Reading nanobody edits against a nucleotidyltransferase

The target is a nucleotidyltransferase, or possibly one domain of it, with this sequence: MTQLLDPPQPLEVEVDDAGQPRHVQGRPLAGPVRPVVRWIIEVDWWTSSPVSREYWRVLLRERLMCEIYRDRAGGAWYLERVYD

The binder is a 118-residue nanobody, which starts as: QVQLVESGGGLVQPGGSLRLSCAASGFTGKLGIGNWYRQVPGQGLEWVTSILSSGGTDYADSVKGRFTVSRDNPKSTVSLQMNSLKPEDTGVYYCMAEELSGGYPAHWGQGTQVTVSS

Here is the predicted structure of the unmutated complex.
């Protein structure tokens, strides 16, 4: 089962030189992350409120699979989903 | 070849202190993120603390206020000061480090035993 966070929770993310996430800090979750898979979502591009997000599935603390994303317009990161 | 060597483990009484050291060698670039994990008997690996390339630090709730992680970039060393030790801190402590320019996978040391017992 997975838990979707609504609204997504803000994170601070440290990335390596290739832009891959390596550490996260947030109120419920913090620690090293191992990047697993990356994908891009772009929707509503024809509107005044387009969405462009870089998603990553990561393994937090070698234990907890999560999905995080970077809002590509502003550069902020968010935690959206946790797998249990 | 990147190598990490932990040292400083040992036997200590509850309330005591130990300082662990992780010496890194063979990195082609700068030492990136330094991490400490521990393996408690009968349990899996537990993240303890991280020190970021920026110098920022982060700690598991169970060690906040008692443990302090630090780095010495010229010496390529990450250290862990452990104060007010408790029996539940007993375990094998592993250093894990990443080269930010090197990407994945991370590099792990062989571990150093910490035993807190009266």
């Amino acid at each position: 089962m997975t838990q979707l966070l609504d609204p997504p929770q803000p994170l601070e993310v440290e990335v390596d030189d290739a832009g891959q996430p390596r550490h996260v800090q947030g109120r419920p979750l913090a620690g090293p992350v191992r990047p697993v898979v990356r994908w891009i979502i772009e929707v509503d591009w024809w509107t005044s409120s387009p969405v462009s997000r870089e998603y990553w599935r990561v393994l937090l603390r070698e234990r907890l699979m999560c999905e995080i994303y970077r809002d590509r317009a502003g550069g902020a990161w968010y935690l959206e989903r946790v797998y249990d | 070849q990147v190598q990490l060597v932990e040292s400083g483990g040992g036997l200590v009484q509850p309330g005591g202190s130990l300082r662990l050291s992780c010496a890194a060698s063979g990195f082609t670039g700068k030492l990136g993120i330094g991490n400490w994990y521990r393996q408690v008997p009968g349990q899996g690996l537990e993240w303890v603390t991280s020190i970021l390339s920026s110098g920022g630090t982060d700690y598991a709730d169970s060690v906040k206020g008692r443990f302090t992680v630090s780095r010495d970039n010229p010496k390529s060393t990450v250290s862990l000061q452990m104060n007010s030790l408790k029996p539940e801190d007993t375990g094998v402590y592993y250093c894990m480090a990443e080269e930010l320019s090197g990407g994945y996978p991370a590099h792990w040391g062989q571990g150093t035993q910490v035993t807190v017992s009266s």

Numbering runs sequentially along each chain, not by an antibody scheme. The target site combines strand residues, including E14, R22, H23 and P32, with loop residues such as D16, D17, R61 and E62. All structures and binding effects here are computed, and none is measured. Each variant is compared with the reference, the best design up to that point.

Q: Is the predicted effect of S50V on affinity positive, negative, or null?

A: Strongly negative. S50 in the binder's CDR2 only grazes target H23 and P32, and with valine no reliable binding pose emerges. Light contact need not mean spare room: a branched, nonpolar side chain may fit poorly here.

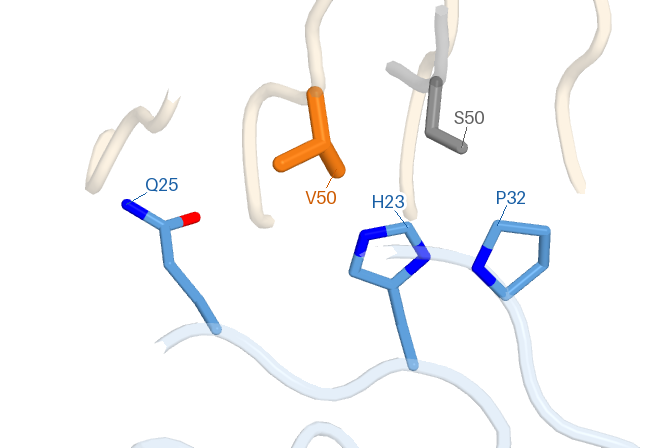
S50V near target H23, Q25 and P32, with the old side chain gray, the new one orange and target residues blue. Each close-up shows one of several predicted models, with close polar atoms joined by dashes; the text follows the consensus of the predictions, so the two can differ.

Q: Are L52F and S101T together predicted to be harmful or helpful to the complex?

A: Very harmful. Binder L52 in CDR2 rests against target H23, while S101 in CDR3 brushes target D17. The variant has no dependable pose. Both edits add bulk, so crowding is plausible, but neither can be blamed individually.

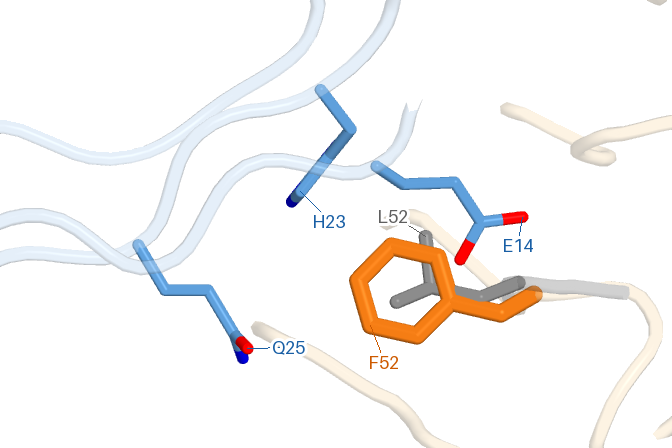
L52F laid onto the reference pose, with target E14, H23 and Q25.

Q: Do S50V, S101T and Y104R help or hurt predicted binding?

A: They hurt badly, again leaving no trustworthy pose. Binder Y104 in CDR3 lies against target R34 and hydrogen-bonds to it, so arginine could bring like charges together. However, S50V is very damaging alone, so this says little about the other edits.

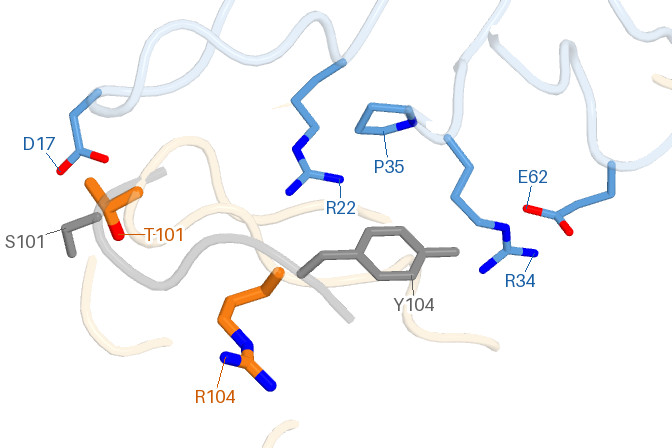
Y104R and S101T, with target D17, R22, R34, P35 and E62.

Q: Is the expected effect of S53T with S101G positive, negative, or null?

A: Roughly null, so the reference stays. Binder S53 in CDR2 hydrogen-bonds to target E14, which threonine only skims. G101, like the serine, just reaches target D17. Binder I33 also loses contact with E14, and L100 its backbone hydrogen bond to D17. These contacts seem dispensable, unless something unseen compensates.

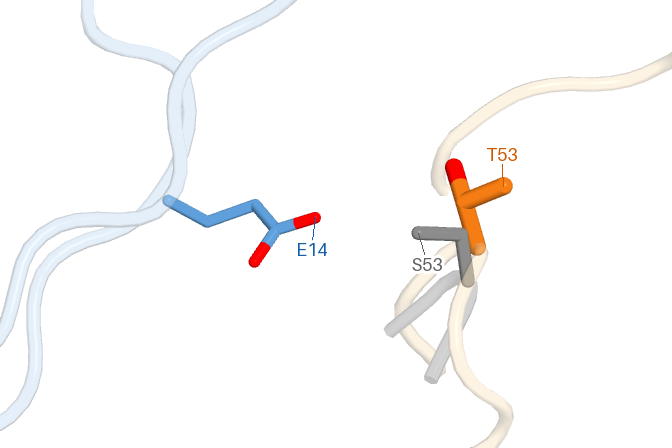
S53T beside target E14.

Q: Is N35M harmful or helpful to the modelled complex?

A: Very harmful. Binder N35 in CDR1 sits against target P32, and methionine yields no credible pose. A nonpolar side chain might seem to suit proline, but this one is probably too long for the space.

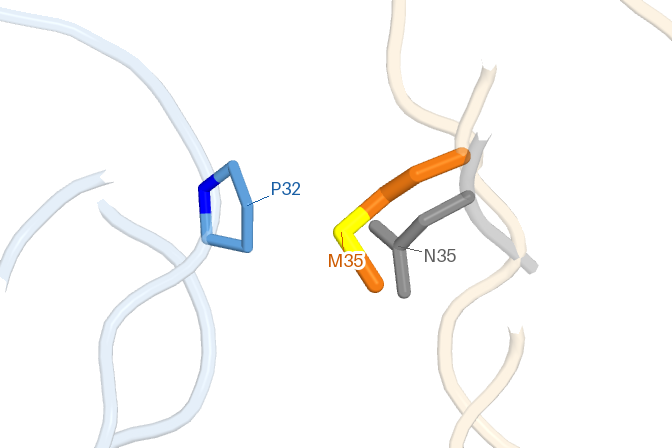
N35M beside target P32.

Q: Do I33Q, S101G and A106D help or hurt predicted affinity?

A: They help, and all enter the reference. In CDR1, binder I33 leans on target E14 and R22, whereas glutamine hydrogen-bonds to target H23. In CDR3, D106 forms a salt bridge with R22 where alanine made no lasting contact, and G101 lets go of target D17.

Binder Y104 gains a hydrogen bond to R22, while S53 and L100 lose theirs to E14 and D17, and binder E98 comes close to the similarly charged target D16. Better polar pairing around R22 and H23 may outweigh those costs, though no single edit can take the credit.

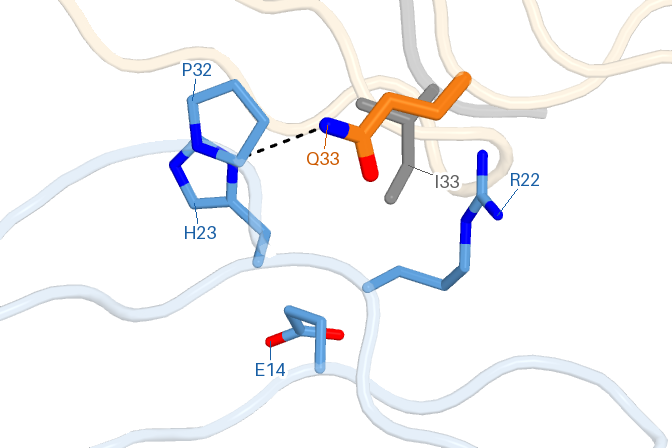
I33Q, with target E14, R22, H23 and P32.

Q: Is the computed effect of S53T with G56K positive, negative, or null?

A: Positive, and both are carried forward. Binder position 53 now has no stable target contact as either serine or threonine. Nor does G56 in CDR2, but lysine there forms salt bridges with target E12 and E14 and a hydrogen bond to Q25. A long, positive side chain reaching this acidic patch is the likelier explanation, although it is not tested alone.

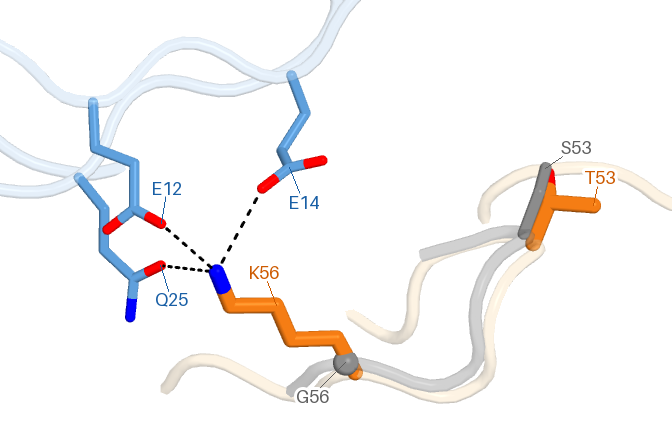
G56K and S53T, with target E12, E14 and Q25.

Q: Is Y104N predicted to be harmful or helpful to the complex?

A: Helpful, and it joins the reference. Binder Y104 lies against target R22, R34 and P35, hydrogen-bonding to R22 and the backbone of P21. Asparagine instead hydrogen-bonds to target D16 and D17, and its backbone bonds to R22. Binder Q33 also settles against R22 and bonds to its backbone, while K56 loses target E12. A compact amide appears to suit the acidic loop, giving CDR3 a better anchor than the ring does.

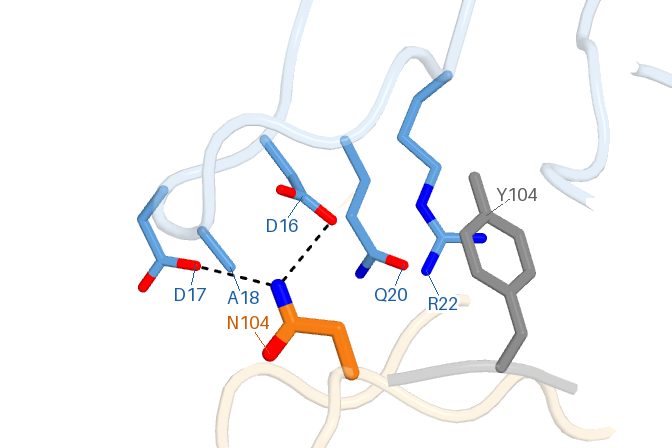
Y104N with the old binder laid onto the new pose, showing target D16, D17, A18, Q20 and R22.

Q: Do L31I and E98D help or hurt expected binding?

A: Neither, and the reference stands. Binder position 31 in CDR1 makes no sustained target contact either way. In CDR3, the shorter D98 keeps the salt bridge to target R22 and withdraws from D16. Binder N104 loses its bonds to D16 and D17, and Q33 its packing against R22. New contacts may offset this: binder G103 bonds to D16 through its backbone, and framework Y37 and W47 meet target P32 and A30, respectively.

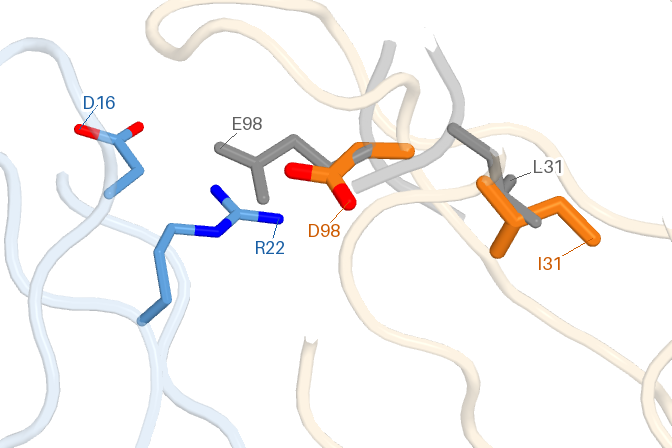
E98D and L31I, with target D16 and R22.

Q: Is the predicted effect of K56P with G103S positive, negative, or null?

A: Strongly negative, with no convincing pose. Proline cannot reproduce binder K56's salt bridge to target E14, and it constrains the backbone. Binder G103 in CDR3 bonds to target Q20 through its backbone, perhaps in a shape that serine adopts less easily. Either edit could be responsible.

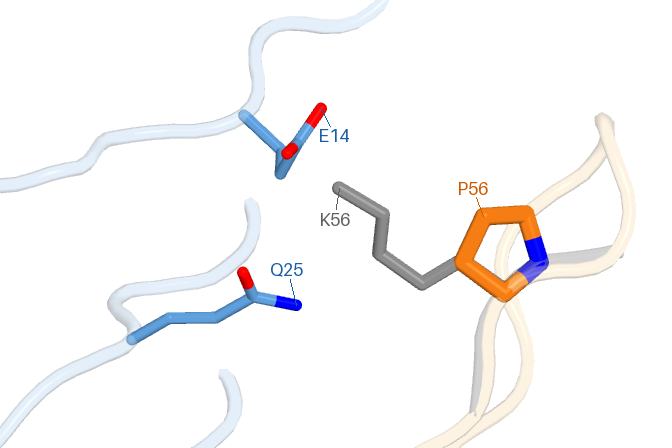
K56P laid onto the reference pose, with target E14 and Q25.

Q: Is D106N harmful or helpful to the computed complex?

A: Neither; it is roughly neutral and is not kept. Binder D106's salt bridge with target R22 becomes a hydrogen bond from asparagine. A polar partner for the arginine seems sufficient here, even without a charge.

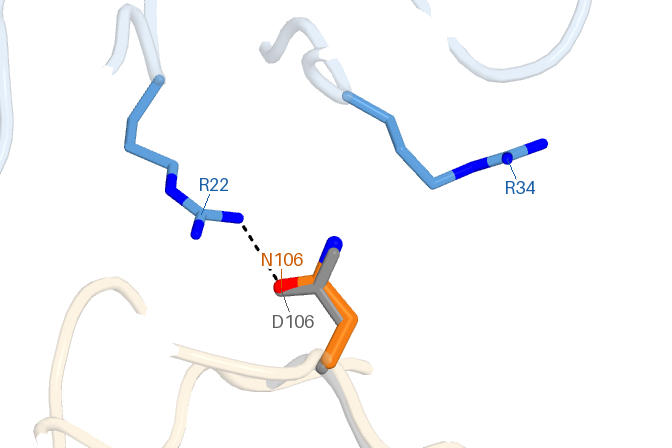
D106N, with target R22 and R34.

Q: Does D58F help or hurt predicted affinity?

A: Neither, so aspartate stays. Binder D58 in CDR2 touches and hydrogen-bonds to target H23, while phenylalanine lies across H23 and Q25. Binder W47 gains contact with H23, but Q33 and L52 lose theirs, and N35 leaves target P32. The added ring contact apparently about balances these losses.

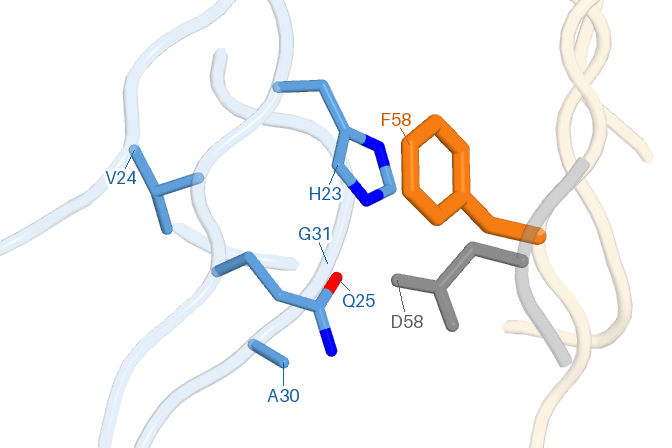
D58F, with target H23, V24, Q25, A30 and G31.

Q: Is the modelled effect of E98D alone positive, negative, or null?

A: Negative. Binder D98 keeps the salt bridge to target R22 and escapes the like charge of D16, yet N104 again loses D16 and D17, and Q33 no longer rests on R22. Binder K56 regains target E12, but D106 approaches the like-charged target E62. Glutamate's length may support the surrounding network. Since the same edit with L31I is neutral, its cost seems to depend on context.

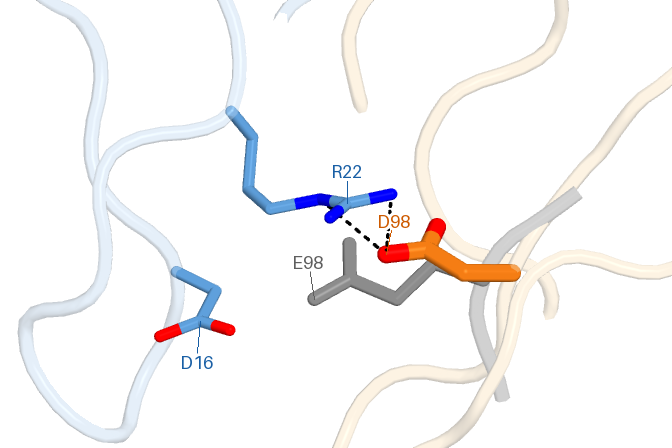
E98D, with target D16 and R22.

Q: Are Q33E, L52Q and M96H expected to be harmful or helpful to the complex?

A: Very harmful. Binder E33 still bonds to target H23 but loses R22, plausibly because a carboxylate cannot donate a hydrogen bond to backbone as an amide can. Q52 trades leucine's packing against target E14 and H23 for a hydrogen bond to H23. In CDR3, H96 loses methionine's faint contact with target E62. Binder N104 also loses its bonds to D16, D17 and R22. The damage cannot be assigned to one edit.

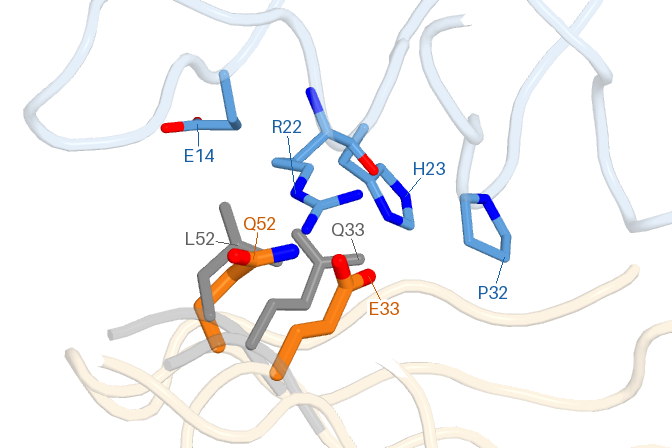
Q33E and L52Q, with target E14, R22, H23 and P32.

Q: Do L52Q, K56N and N104Q help or hurt computed binding?

A: They hurt greatly, and no reliable pose remains. Together they remove the leucine beside target H23 and the positive charge facing target E14, and lengthen the amide that bonds to target D16 and D17. Any of these could matter.

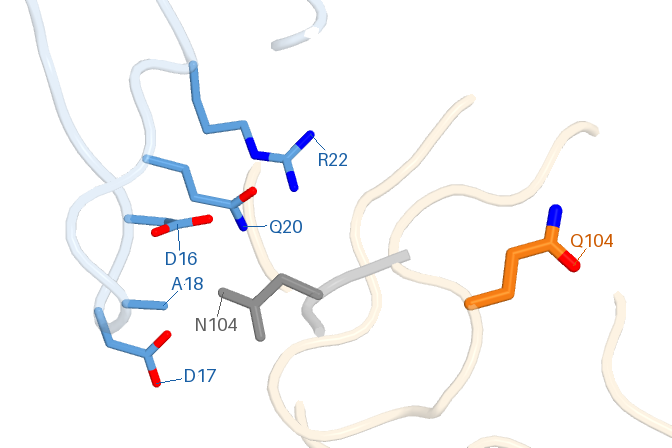
N104Q laid onto the reference pose, with target D16, D17, A18, Q20 and R22.

Q: Is the predicted effect of Q33I, K56Y and N104Y positive, negative, or null?

A: Strongly negative. Binder I33 returns to target E14 and R22 without glutamine's hydrogen bonds. Y56 rests on target Q25 with no salt bridge, and Y104 leaves the acidic loop for target R22, R34 and P35. Binder D58 also loses its bond to H23. Packing seems a poor substitute for these polar pairings, in keeping with the earlier gain from Y104N.

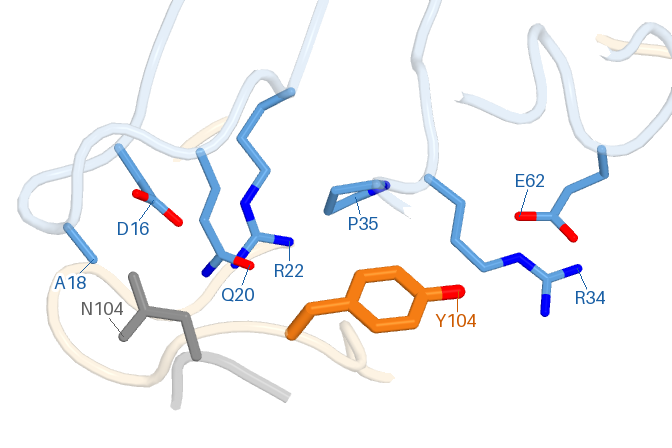
N104Y, with target D16, A18, Q20, R22, R34, P35 and E62.

Q: Are S50L, D58N and M96L harmful or helpful to the predicted complex?

A: Very harmful. Binder L50 presses against target H23 and P32, N58 touches H23 without aspartate's hydrogen bond, and L96 meets target E62. The pose shifts: binder Q33 loses its bonds to R22 and H23, L52 leaves H23, and D106 nears the like-charged E62. Crowding at position 50 would agree with S50V, but is not isolated here.

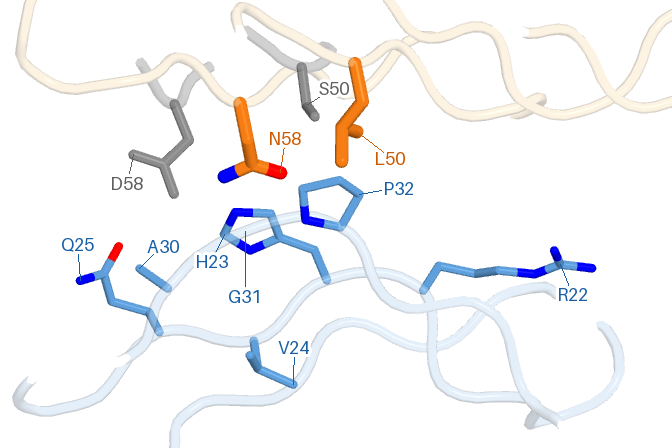
D58N and S50L, with target R22, H23, V24, Q25, A30, G31 and P32.

The best design overall is the reference established by Y104N, which also carries I33Q, S53T, G56K, S101G and A106D. It is predicted to bind far better than the start, with a confidently modelled interface. Its sequence is: QVQLVESGGGLVQPGGSLRLSCAASGFTGKLGQGNWYRQVPGQGLEWVTSILTSGKTDYADSVKGRFTVSRDNPKSTVSLQMNSLKPEDTGVYYCMAEELGGGNPDHWGQGTQVTVSS

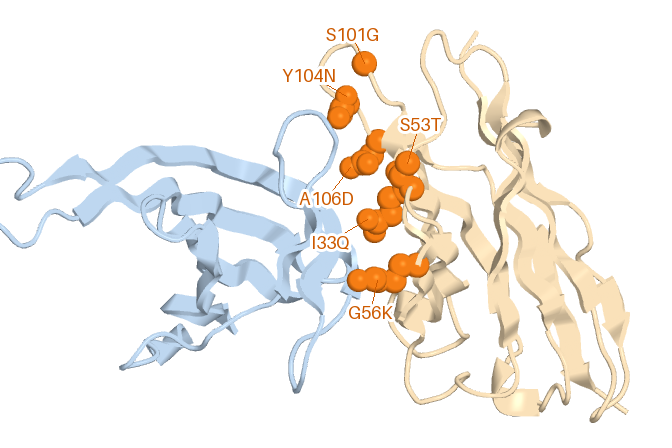
The whole final complex, with the target pale blue, the binder pale orange and side chains that differ from the start as orange spheres.

The predictions favor a polar network around target R22 and H23. On the binder, that means glutamine at 33, glutamate at 98, and aspartate or asparagine at 106. They also favor asparagine at 104 for target D16 and D17, and lysine at 56 for target E14. Binder 58 accepts either aspartate or phenylalanine beside H23. L52, G103 and the framework contacts of Y37, W47 and W108 around target P32, R61 and E62 complete the interface, though none is tested alone.

The predictions discourage larger nonpolar side chains at binder 35 and 50, a return to tyrosine at 104, and shortening E98 by itself. Every variant that replaces L52 or K56 also fares much worse, although always alongside other edits. Overall, they favor polar groups of the right reach over added bulk.